# Designing a minibinder against an archaeal DUF5655 protein

The target is an archaeal protein containing a DUF5655 domain; the chain used here may represent just one of its domains.

Target sequence: MEWVKNPTLLPLWDRLRVIAKEHEGALDLLRDDPGYYKLVRKRSGSQFDPFLAICIQRQHVSLYLTPLYRHPHLTSEMPAVLRTHKTGKCTLRFFAEDDAAIEHVGALLQNSLMAWVEAGLIR

The site spans strands bearing Tyr36, Lys38 and Tyr64, a helical stretch bearing Tyr69 and Arg70, and loops that include Trp3 and Thr87 to Cys90. A 68-residue minibinder meets it through helices 1 and 4.

Starting binder sequence: NEEEEEKMIKDLILNKLETKYKETGIEKYKEAYEEFKKNLDSMTLEDMKEKAKKKGLDDIVDFIEILM

Predicted structure:
């Protein structure tokens, strides 16, 4: 409830969350609360490196994807329909559940995971 | 390493502040950006979160929390 700033966005949030859950096996699930989904890799101790987070905002759903920061090919290679959703260095914004760009999110997440594998951050 | 990851997170926070300033024109985002950039090496992420909270930038507080 704390993270559900706009309940009408729950179906959109959940659609993106379902796509991201396909990658839980390679990562650590840190949050899976309504309106706040977060995958990390565990560092030593109690520290985590965030991979992605999917959060309900007031008028959109944000997908934060930290591999976008260090791996510019992830941005240049994504389809234009998805690229136009990017704001700043690590954020994609989604406004509607029937958005055609969402079908490309799975490939972006897979490519982002591969970038972390190649960087030695995960297996 | 931990130092490189913290530097990435700090740069993402700076980027978020810059983006919010460009979107809204609200000067508090620019003020926080300039303060954080000037003191980047000496401020912890918790320091940045507390400073954003004192400026009333709740969206920035949430963003920092998400990245921690």
């Amino acid at each position: 409830m704390e993270w559900v700033k706009n309940p009408t966005l729950l179906p959109l949030w959940d659609r993106l969350r379902v796509i991201a859950k396909e990658h839980e096996g390679a990562l650590d699930l840190l949050r899976d609360d309504p309106g706040y989904y977060k995958l990390v890799r565990k560092r030593s101790g109690s520290q985590f490196d965030p991979f992605l987070a999917i959060c309900i905002q007031r008028q959109h759903v944000s997908l934060y994807l930290t591999p976008l920061y260090r791996h510019p090919h992830l941005t240049s290679e994504m389809p234009a329909v998805l690229r136009t959703h990017k704001t700043g260095k690590c954020t994609l914004r989604f406004f509607a559940e029937d958005d055609a760009a969402i079908e490309h999110v799975g490939a972006l997440l897979q490519n982002s995971l591969m970038a972390w594998v190649e960087a030695g951050l995960i297996r | 390493n931990e130092e490189e990851e913290e530097k990435m997170i700090k740069d993402l926070i700076l980027n978020k502040l810059e983006t919010k300033y460009k979107e809204t024109g609200i000067e508090k985002y620019k003020e926080a950006y300039e303060e954080f950039k000037k003191n980047l090496d000496s401020m912890t992420l918790e320091d940045m979160k507390e400073k954003a909270k004192k400026k009333g930038l709740d969206d920035i507080v949430d963003f920092i929390e998400i990245l921690m």

All structures and binding effects described here come from computation rather than experiment. Each variant is built on the current lead, the best design so far, and compared with it.

## 1. Variant E5D

Binder Glu5, in helix 1, rests against target Asp49 despite their like charges. Grafting E5D onto the starting design is predicted to loosen its grip, so the mutation is dropped.

Asp5 remains near Asp49 but no longer packs against it, and binder Glu2 loses contact with target Arg43. The shorter side chain probably gives up packing without escaping the repulsion.

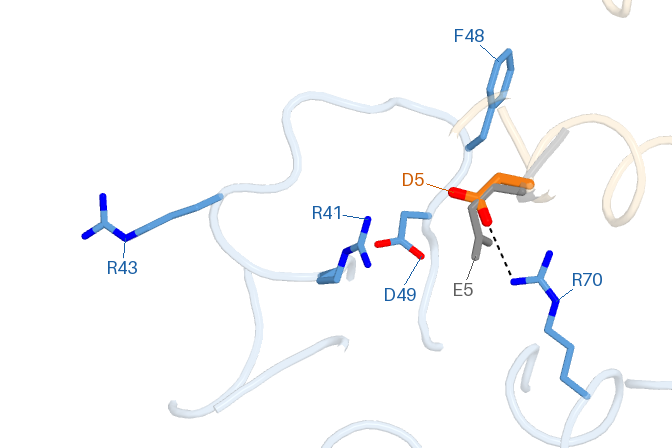
E5D near target Arg43, Asp49 and Arg70, with the old side chain gray, the new one orange and target residues blue. Here and below, any dashes link polar atoms that lie close in one sampled model; a bond that most other predictions lack is treated as absent in the text.

## 2. Variant M8K, M68Y

Binder Met8, in helix 1, lies against target Tyr69 and Arg70, while the terminal Met68 grazes target Lys38 and Phe48. Relative to the current lead, this pair makes the predicted interaction much weaker.

No reliable binding arrangement emerges. A lysine beside Arg70 plausibly replaces nonpolar packing with repulsion, although M68Y may also contribute.

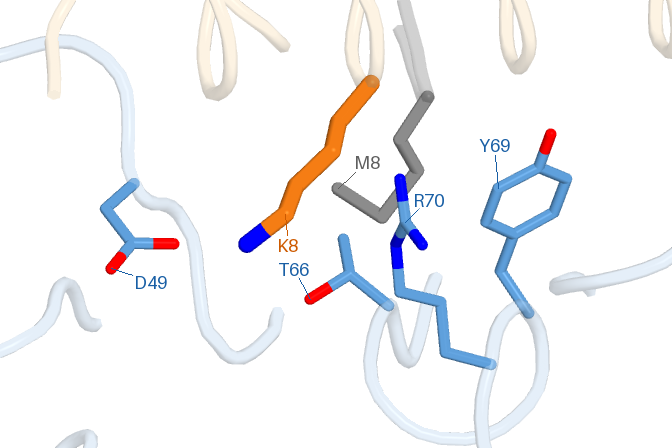
M8K beside target Thr66, Tyr69 and Arg70.

## 3. Variant M8Q, I66R

Along with Met8, this variant changes binder Ile66 in helix 4, which nestles among target Trp3, Tyr36, Cys55 and Tyr64 and makes a backbone hydrogen bond to Lys38. In predicted binding, the current lead holds a large advantage.

The variant cannot be placed with confidence. Both mutations put polar groups against aromatic surface, so either could be responsible.

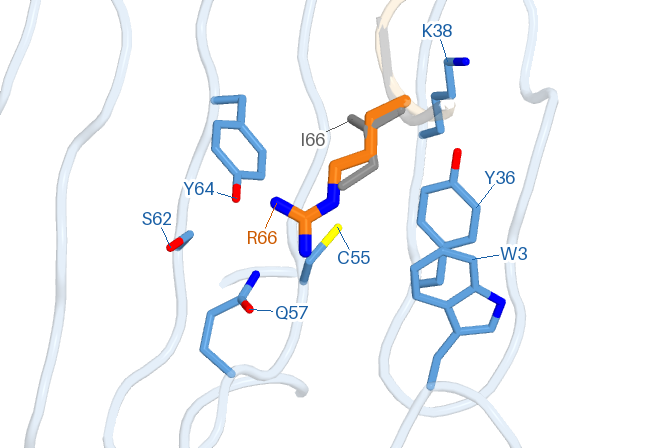
I66R, overlaid on the earlier design's pose, among target Trp3, Tyr36, Cys55 and Tyr64.

## 4. Variant I66V, M68Q

Here binder Ile66 loses one carbon within its largely aromatic patch, and the lightly engaged Met68 becomes polar. Our model suggests that the pair enhances recognition of the target, and this variant becomes the current lead.

Val66 packs chiefly on target Tyr36 and Tyr64 and retains the backbone bond to Lys38, which Gln68 only brushes. Valine may fit more comfortably, or glutamine may better suit an exposed chain end; their effects cannot be separated.

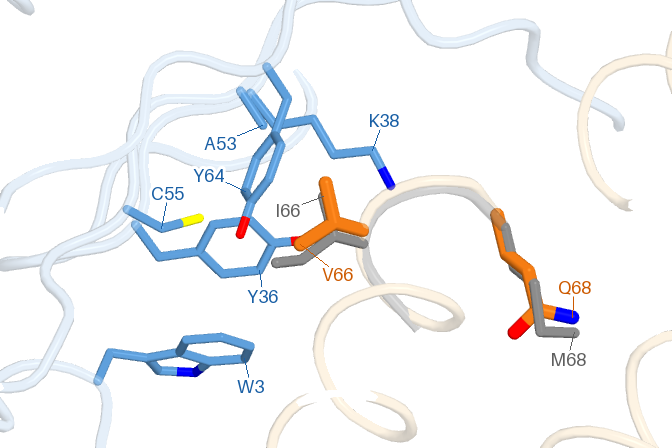
I66V and M68Q with target Tyr36, Lys38 and Tyr64.

## 5. Variant T19V

Binder Thr19, in helix 1, makes only glancing contact with target Thr87 and Gly88. Adding T19V to the current lead is predicted to improve its grip, and the mutation is carried forward.

Val19 touches the same residues just as lightly, so the contacts do not explain the gain. Replacing a hydroxyl with a methyl may lower the cost of shedding water.

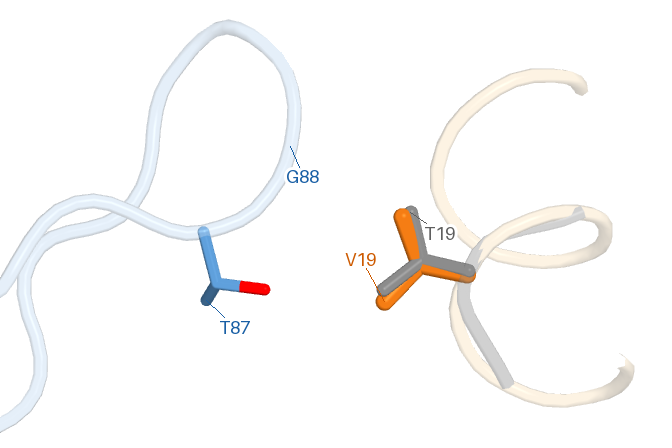
T19V beside target Thr87 and Gly88.

## 6. Variant E2N, I9K, N15D

In binder helix 1, Glu2 now skims target Arg43 and Gln47, and Ile9 has no lasting target contact. Asn15 packs against target Gly88 and Lys89 and hydrogen-bonds to the Lys89 backbone. Relative to the current lead, the three mutations make the predicted interaction stronger, and all are kept.

Asn2 hydrogen-bonds to target Arg43, and Lys9 reaches Pro50. Asp15 preserves the asparagine's contacts while adding a negative charge that may complement Lys89. Elsewhere, binder Lys16 gains a hydrogen bond to target Tyr64, Val66 picks up target Ala53, and peripheral contacts of Val66 and Gln68 fade. No single mutation can take the credit.

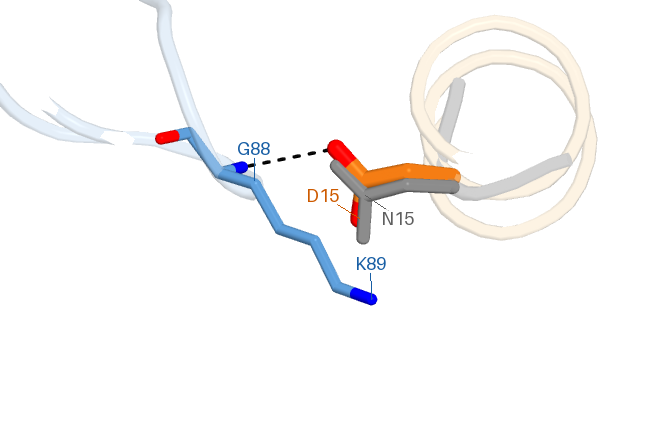
N15D against target Gly88 and Lys89.

## 7. Variant E5I, M8R, E23Y

In the current lead, binder Glu5 forms a salt bridge with target Arg70, Met8 covers Tyr69 and Arg70, and Glu23 pairs with target Arg93. The comparison of predicted binding favors the current lead by a wide margin.

The model finds no dependable pose. Removing both acidic partners while bringing an arginine toward Arg70 probably spoils the charge match.

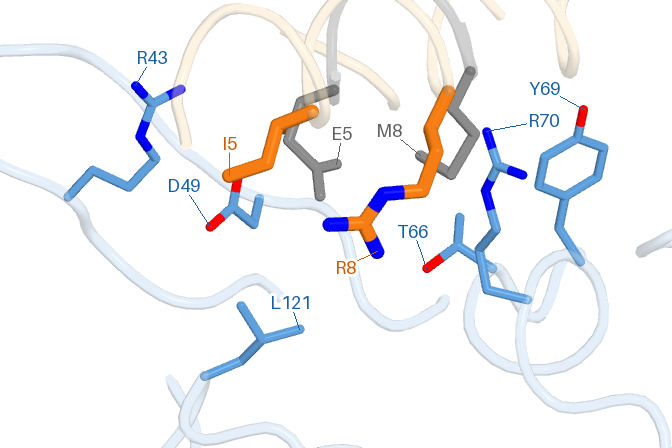
M8R and E5I near target Asp49, Tyr69 and Arg70.

## 8. Variant K9M, L12Q

Binder Lys9 leans on target Pro50, and Leu12, one helical turn along, sits against target Tyr69 and Cys90. Our model suggests that these mutations severely hinder recognition.

The variant's position on the target is uncertain. Glutamine is the likelier culprit, since burying its amide is costly without hydrogen-bond partners, but K9M is not tested alone.

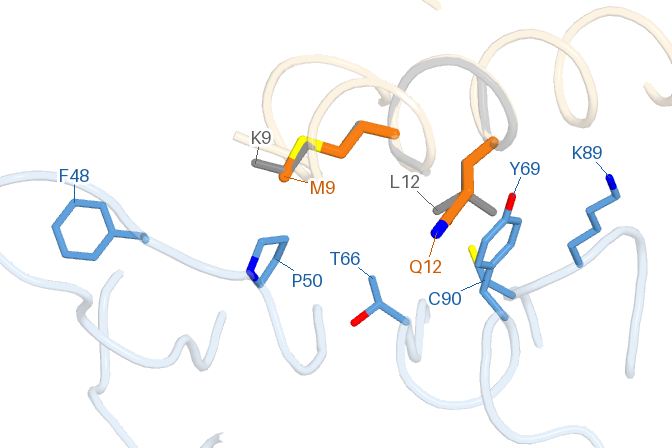
L12Q and K9M, overlaid on the earlier design's pose, near target Pro50, Tyr69 and Cys90.

## 9. Variant M8F, L12Y, E65S

Binder Met8 and Leu12 flank target Tyr69. Binder Glu65, in helix 4, touches target Trp3, forms a salt bridge with Arg31 and makes a backbone hydrogen bond to Lys38. Grafting these mutations onto the current lead loosens its predicted grip.

The binder adopts a different pose. Phe8 moves to the target strands around Tyr36 and Tyr64, Tyr12 settles among target residues including Phe48 and Pro50, and Ser65 has no stable partner. The rings may be too bulky for the original arrangement, and the lost salt bridge may matter too. Extensive new contacts need not mean a better design.

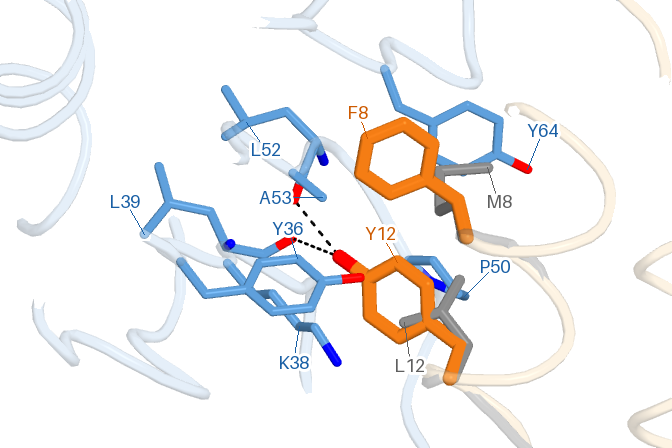
L12Y and M8F near target Tyr36, Pro50 and Tyr64, with the old binder overlaid on the new pose.

## 10. Variant M8Y, L12F, L67F

The two binder residues flanking target Tyr69 again become aromatic, as does binder Leu67, which lightly touches target Pro50 and Thr66. Relative to the current lead, the interaction is predicted to be far weaker.

The pose shifts. Tyr8 hydrogen-bonds to target Asp49, Phe12 contacts Thr66, Tyr69, Lys89 and Cys90, and Phe67 meets Pro50. Binder Asn2 loses its bond to target Arg43, and Glu4 and Glu5 lose theirs to Arg70. The added bulk seems to displace the start of helix 1.

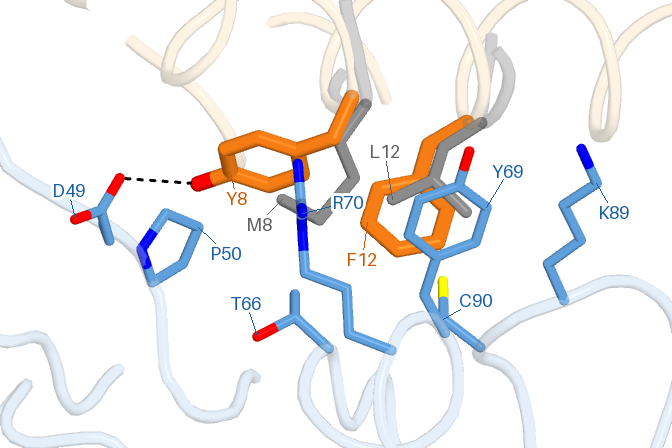
L12F and M8Y near target Asp49, Tyr69, Arg70 and Cys90.

## 11. Variant K16E

Binder Lys16, in helix 1, hydrogen-bonds to target Tyr64. Between K16E and the current lead, predicted binding strongly favors the lead.

Glu16 bonds to target Thr91 instead, the pose shifts, and binder Asp15 slips off target Gly88. Although an acid might seem suited to this basic region, lysine's reach to Tyr64 apparently helps position the helix.

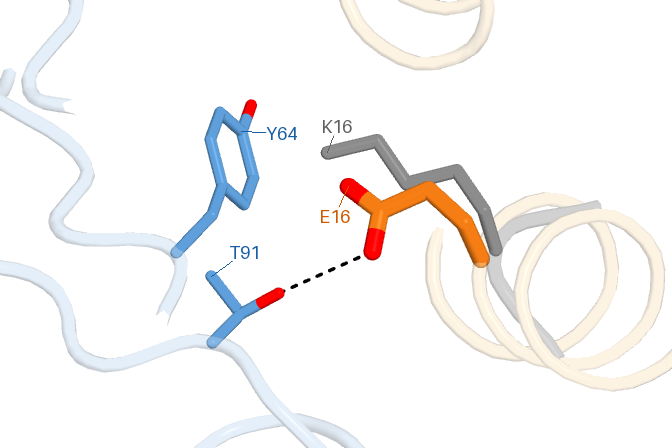
K16E with target Tyr64 and Thr91.

## 12. Variant F63M

Binder Phe63, in helix 4, presses against target Tyr64 and Cys90. Our model suggests that F63M greatly hinders recognition.

The binder takes a different pose, with Met63 on target Phe48 and Pro50. Methionine is hydrophobic, but probably lacks the broad, rigid face needed against Tyr64.

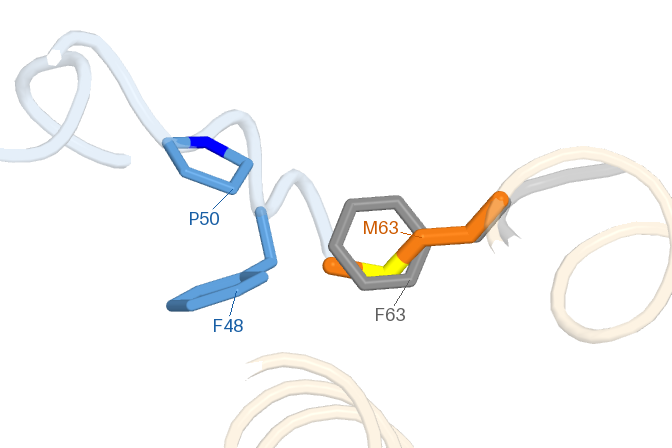
F63M near target Phe48 and Pro50, with the old binder overlaid on the new pose.

## 13. Variant M8R, V19T

Binder Met8 rests on target Tyr69 and Arg70, and Val19, here returned to threonine, grazes the target's Thr87–Gly88 loop. Introducing the pair into the current lead is predicted to loosen its grip sharply.

Arg8 keeps methionine's partners but brings like charge close to Arg70, while Thr19 packs on Gly88. New contacts elsewhere accompany the loss of binder Glu4's backbone bond to Arg70, and of Asp11's packing on target Tyr69 and salt bridge with Lys89. Repulsion is a likely cause, though undoing T19V may add to it.

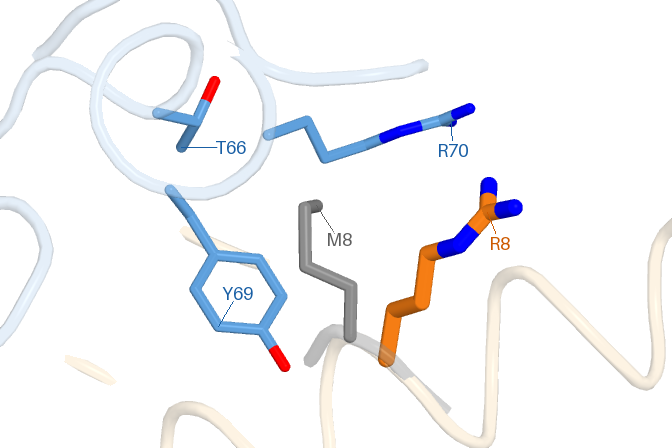
M8R against target Thr66, Tyr69 and Arg70.

## 14. Variant E5D, L12V

This variant shortens binder Glu5, the salt-bridge partner of target Arg70, and Leu12, which contacts target Tyr69 and Cys90. Relative to the current lead, the modelled interaction is much weaker.

No convincing pose is found. E5D was already unfavorable in the starting design, and valine may both underfill leucine's space and support the helix less well.

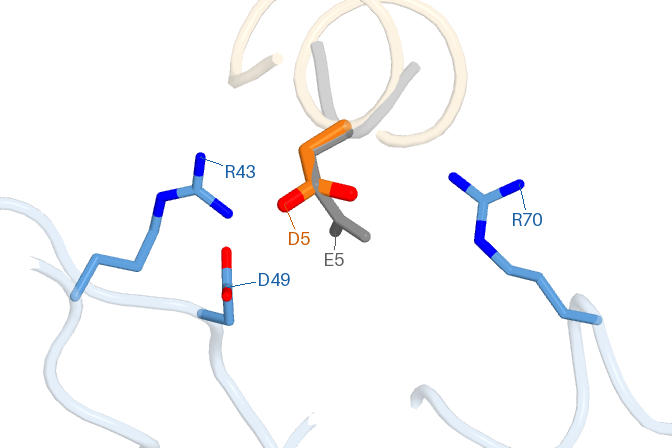
E5D, overlaid on the earlier design's pose, near target Arg43, Asp49 and Arg70.

## 15. Variant L12P

Binder Leu12, lying against target Tyr69 and Cys90, now changes alone. The current lead has a large advantage over L12P in predicted binding.

Pro12 retains Tyr69 but loses Cys90. Binder Met8 also leaves Tyr69, Glu4 loses its bond to target Arg70, and Glu5 switches from Arg70 to Arg43. Proline lacks the backbone NH that a helix needs, so distortion probably compounds the lost packing.

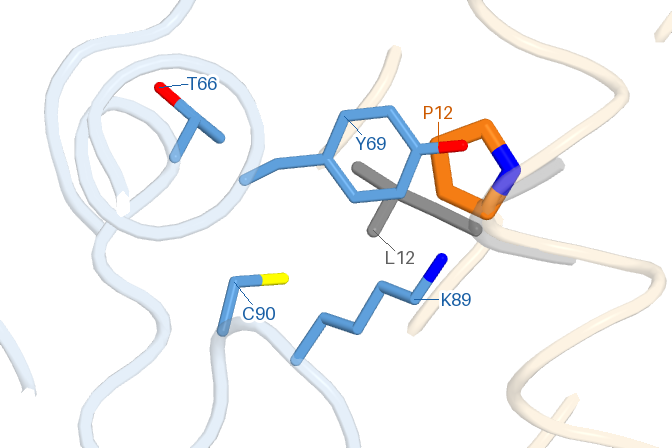
L12P near target Tyr69 and Cys90.

## 16. Variant F63L

Leucine replaces the ring of binder Phe63 against target Tyr64 and Cys90. Our model suggests that F63L seriously impairs recognition.

The binder has no well-defined placement. Together with F63M, this implies that the position needs phenylalanine's size or flat shape as well as its hydrophobicity.

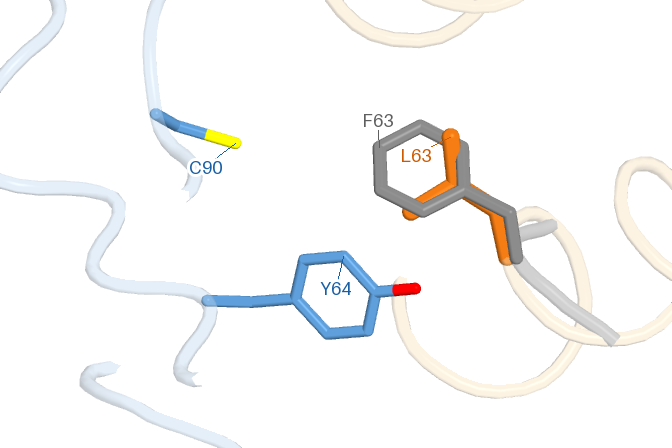
F63L, overlaid on the earlier design's pose, near target Tyr64 and Cys90.

## 17. Variant F63E, L67A

Binder Phe63 contacts target Tyr64 and Cys90, while Leu67, a turn further on, brushes target Pro50 and Thr66. Grafting both mutations onto the current lead greatly loosens its predicted grip.

In the resulting, different pose, Glu63 has no consistent partner and Ala67 meets target Tyr69. Losing the ring could suffice to explain this, so the effect of L67A is unknown.

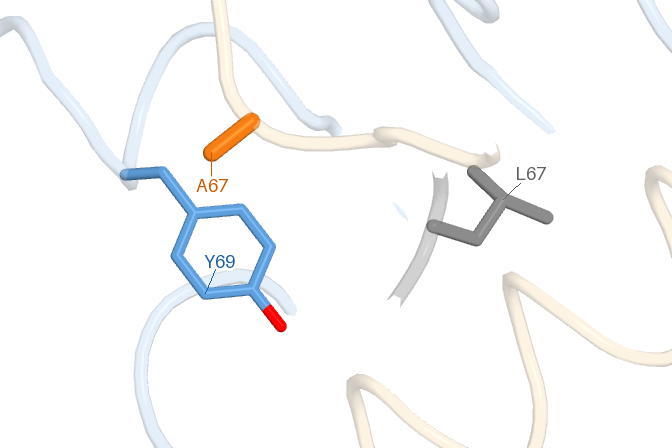
L67A near target Tyr69, with the old binder overlaid on the new pose.

## 18. Variant D15K

Binder Asp15 packs on target Gly88 and Lys89 and accepts a hydrogen bond from the Lys89 backbone. Relative to the current lead, D15K makes the predicted interaction far weaker.

Lys15 keeps only the Gly88 contact, and binder Lys16 loses its bond to target Tyr64. Unlike asparagine or aspartate, lysine has no side-chain acceptor, and its charge probably opposes Lys89.

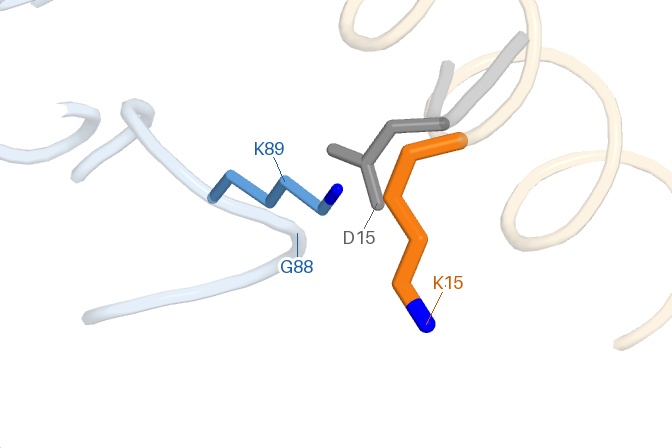
D15K beside target Gly88 and Lys89.

## The resulting design

The best design is variant 6, which carries E2N, I9K, N15D, T19V, I66V and M68Q. Its interface is modelled with confidence, and it is predicted to bind far better than the starting design.

Final binder sequence: NNEEEEKMKKDLILDKLEVKYKETGIEKYKEAYEEFKKNLDSMTLEDMKEKAKKKGLDDIVDFIEVLQ

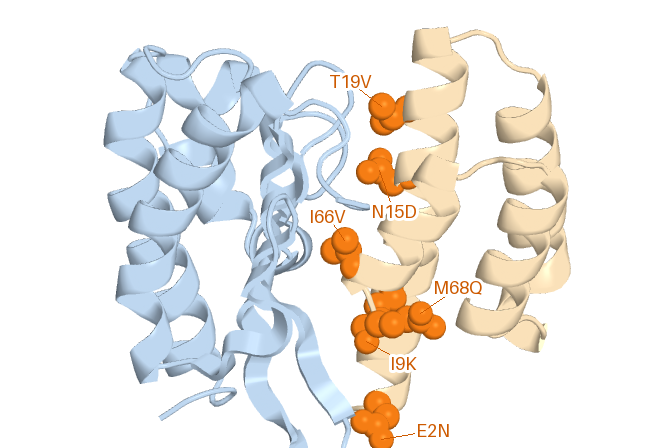
The final complex, with the target pale blue, the binder pale orange and side chains that differ from the start as orange spheres.

## What the target favors

The predictions favor nonpolar contacts surrounded by well-placed polar ones. In binder helix 1, Met8 and Leu12 supply moderately sized hydrophobic side chains against target Tyr69. Every variant altering either fares worse, although only L12P is tested alone. In helix 4, the evidence is clearest for Phe63 against target Tyr64 and Cys90, with compact Val66 nearby on target Tyr36, Ala53 and Tyr64.

Around this core, the predictions favor a short hydrogen-bond acceptor at binder position 15, lysine at 16 and valine over threonine at 19. Binder Glu5, Asp11, Glu23, Asp62 and Glu65 pair with target Arg70, Lys89, Arg93, Lys5 and Arg31 respectively, though their individual contributions are largely untested.

The changes to avoid, by these predictions, are positive charge at binder positions 8 and 15, charge reversal at 16, shortening Glu5, aromatic bulk at 8 and 12 together, proline at 12, and loss of the ring at 63.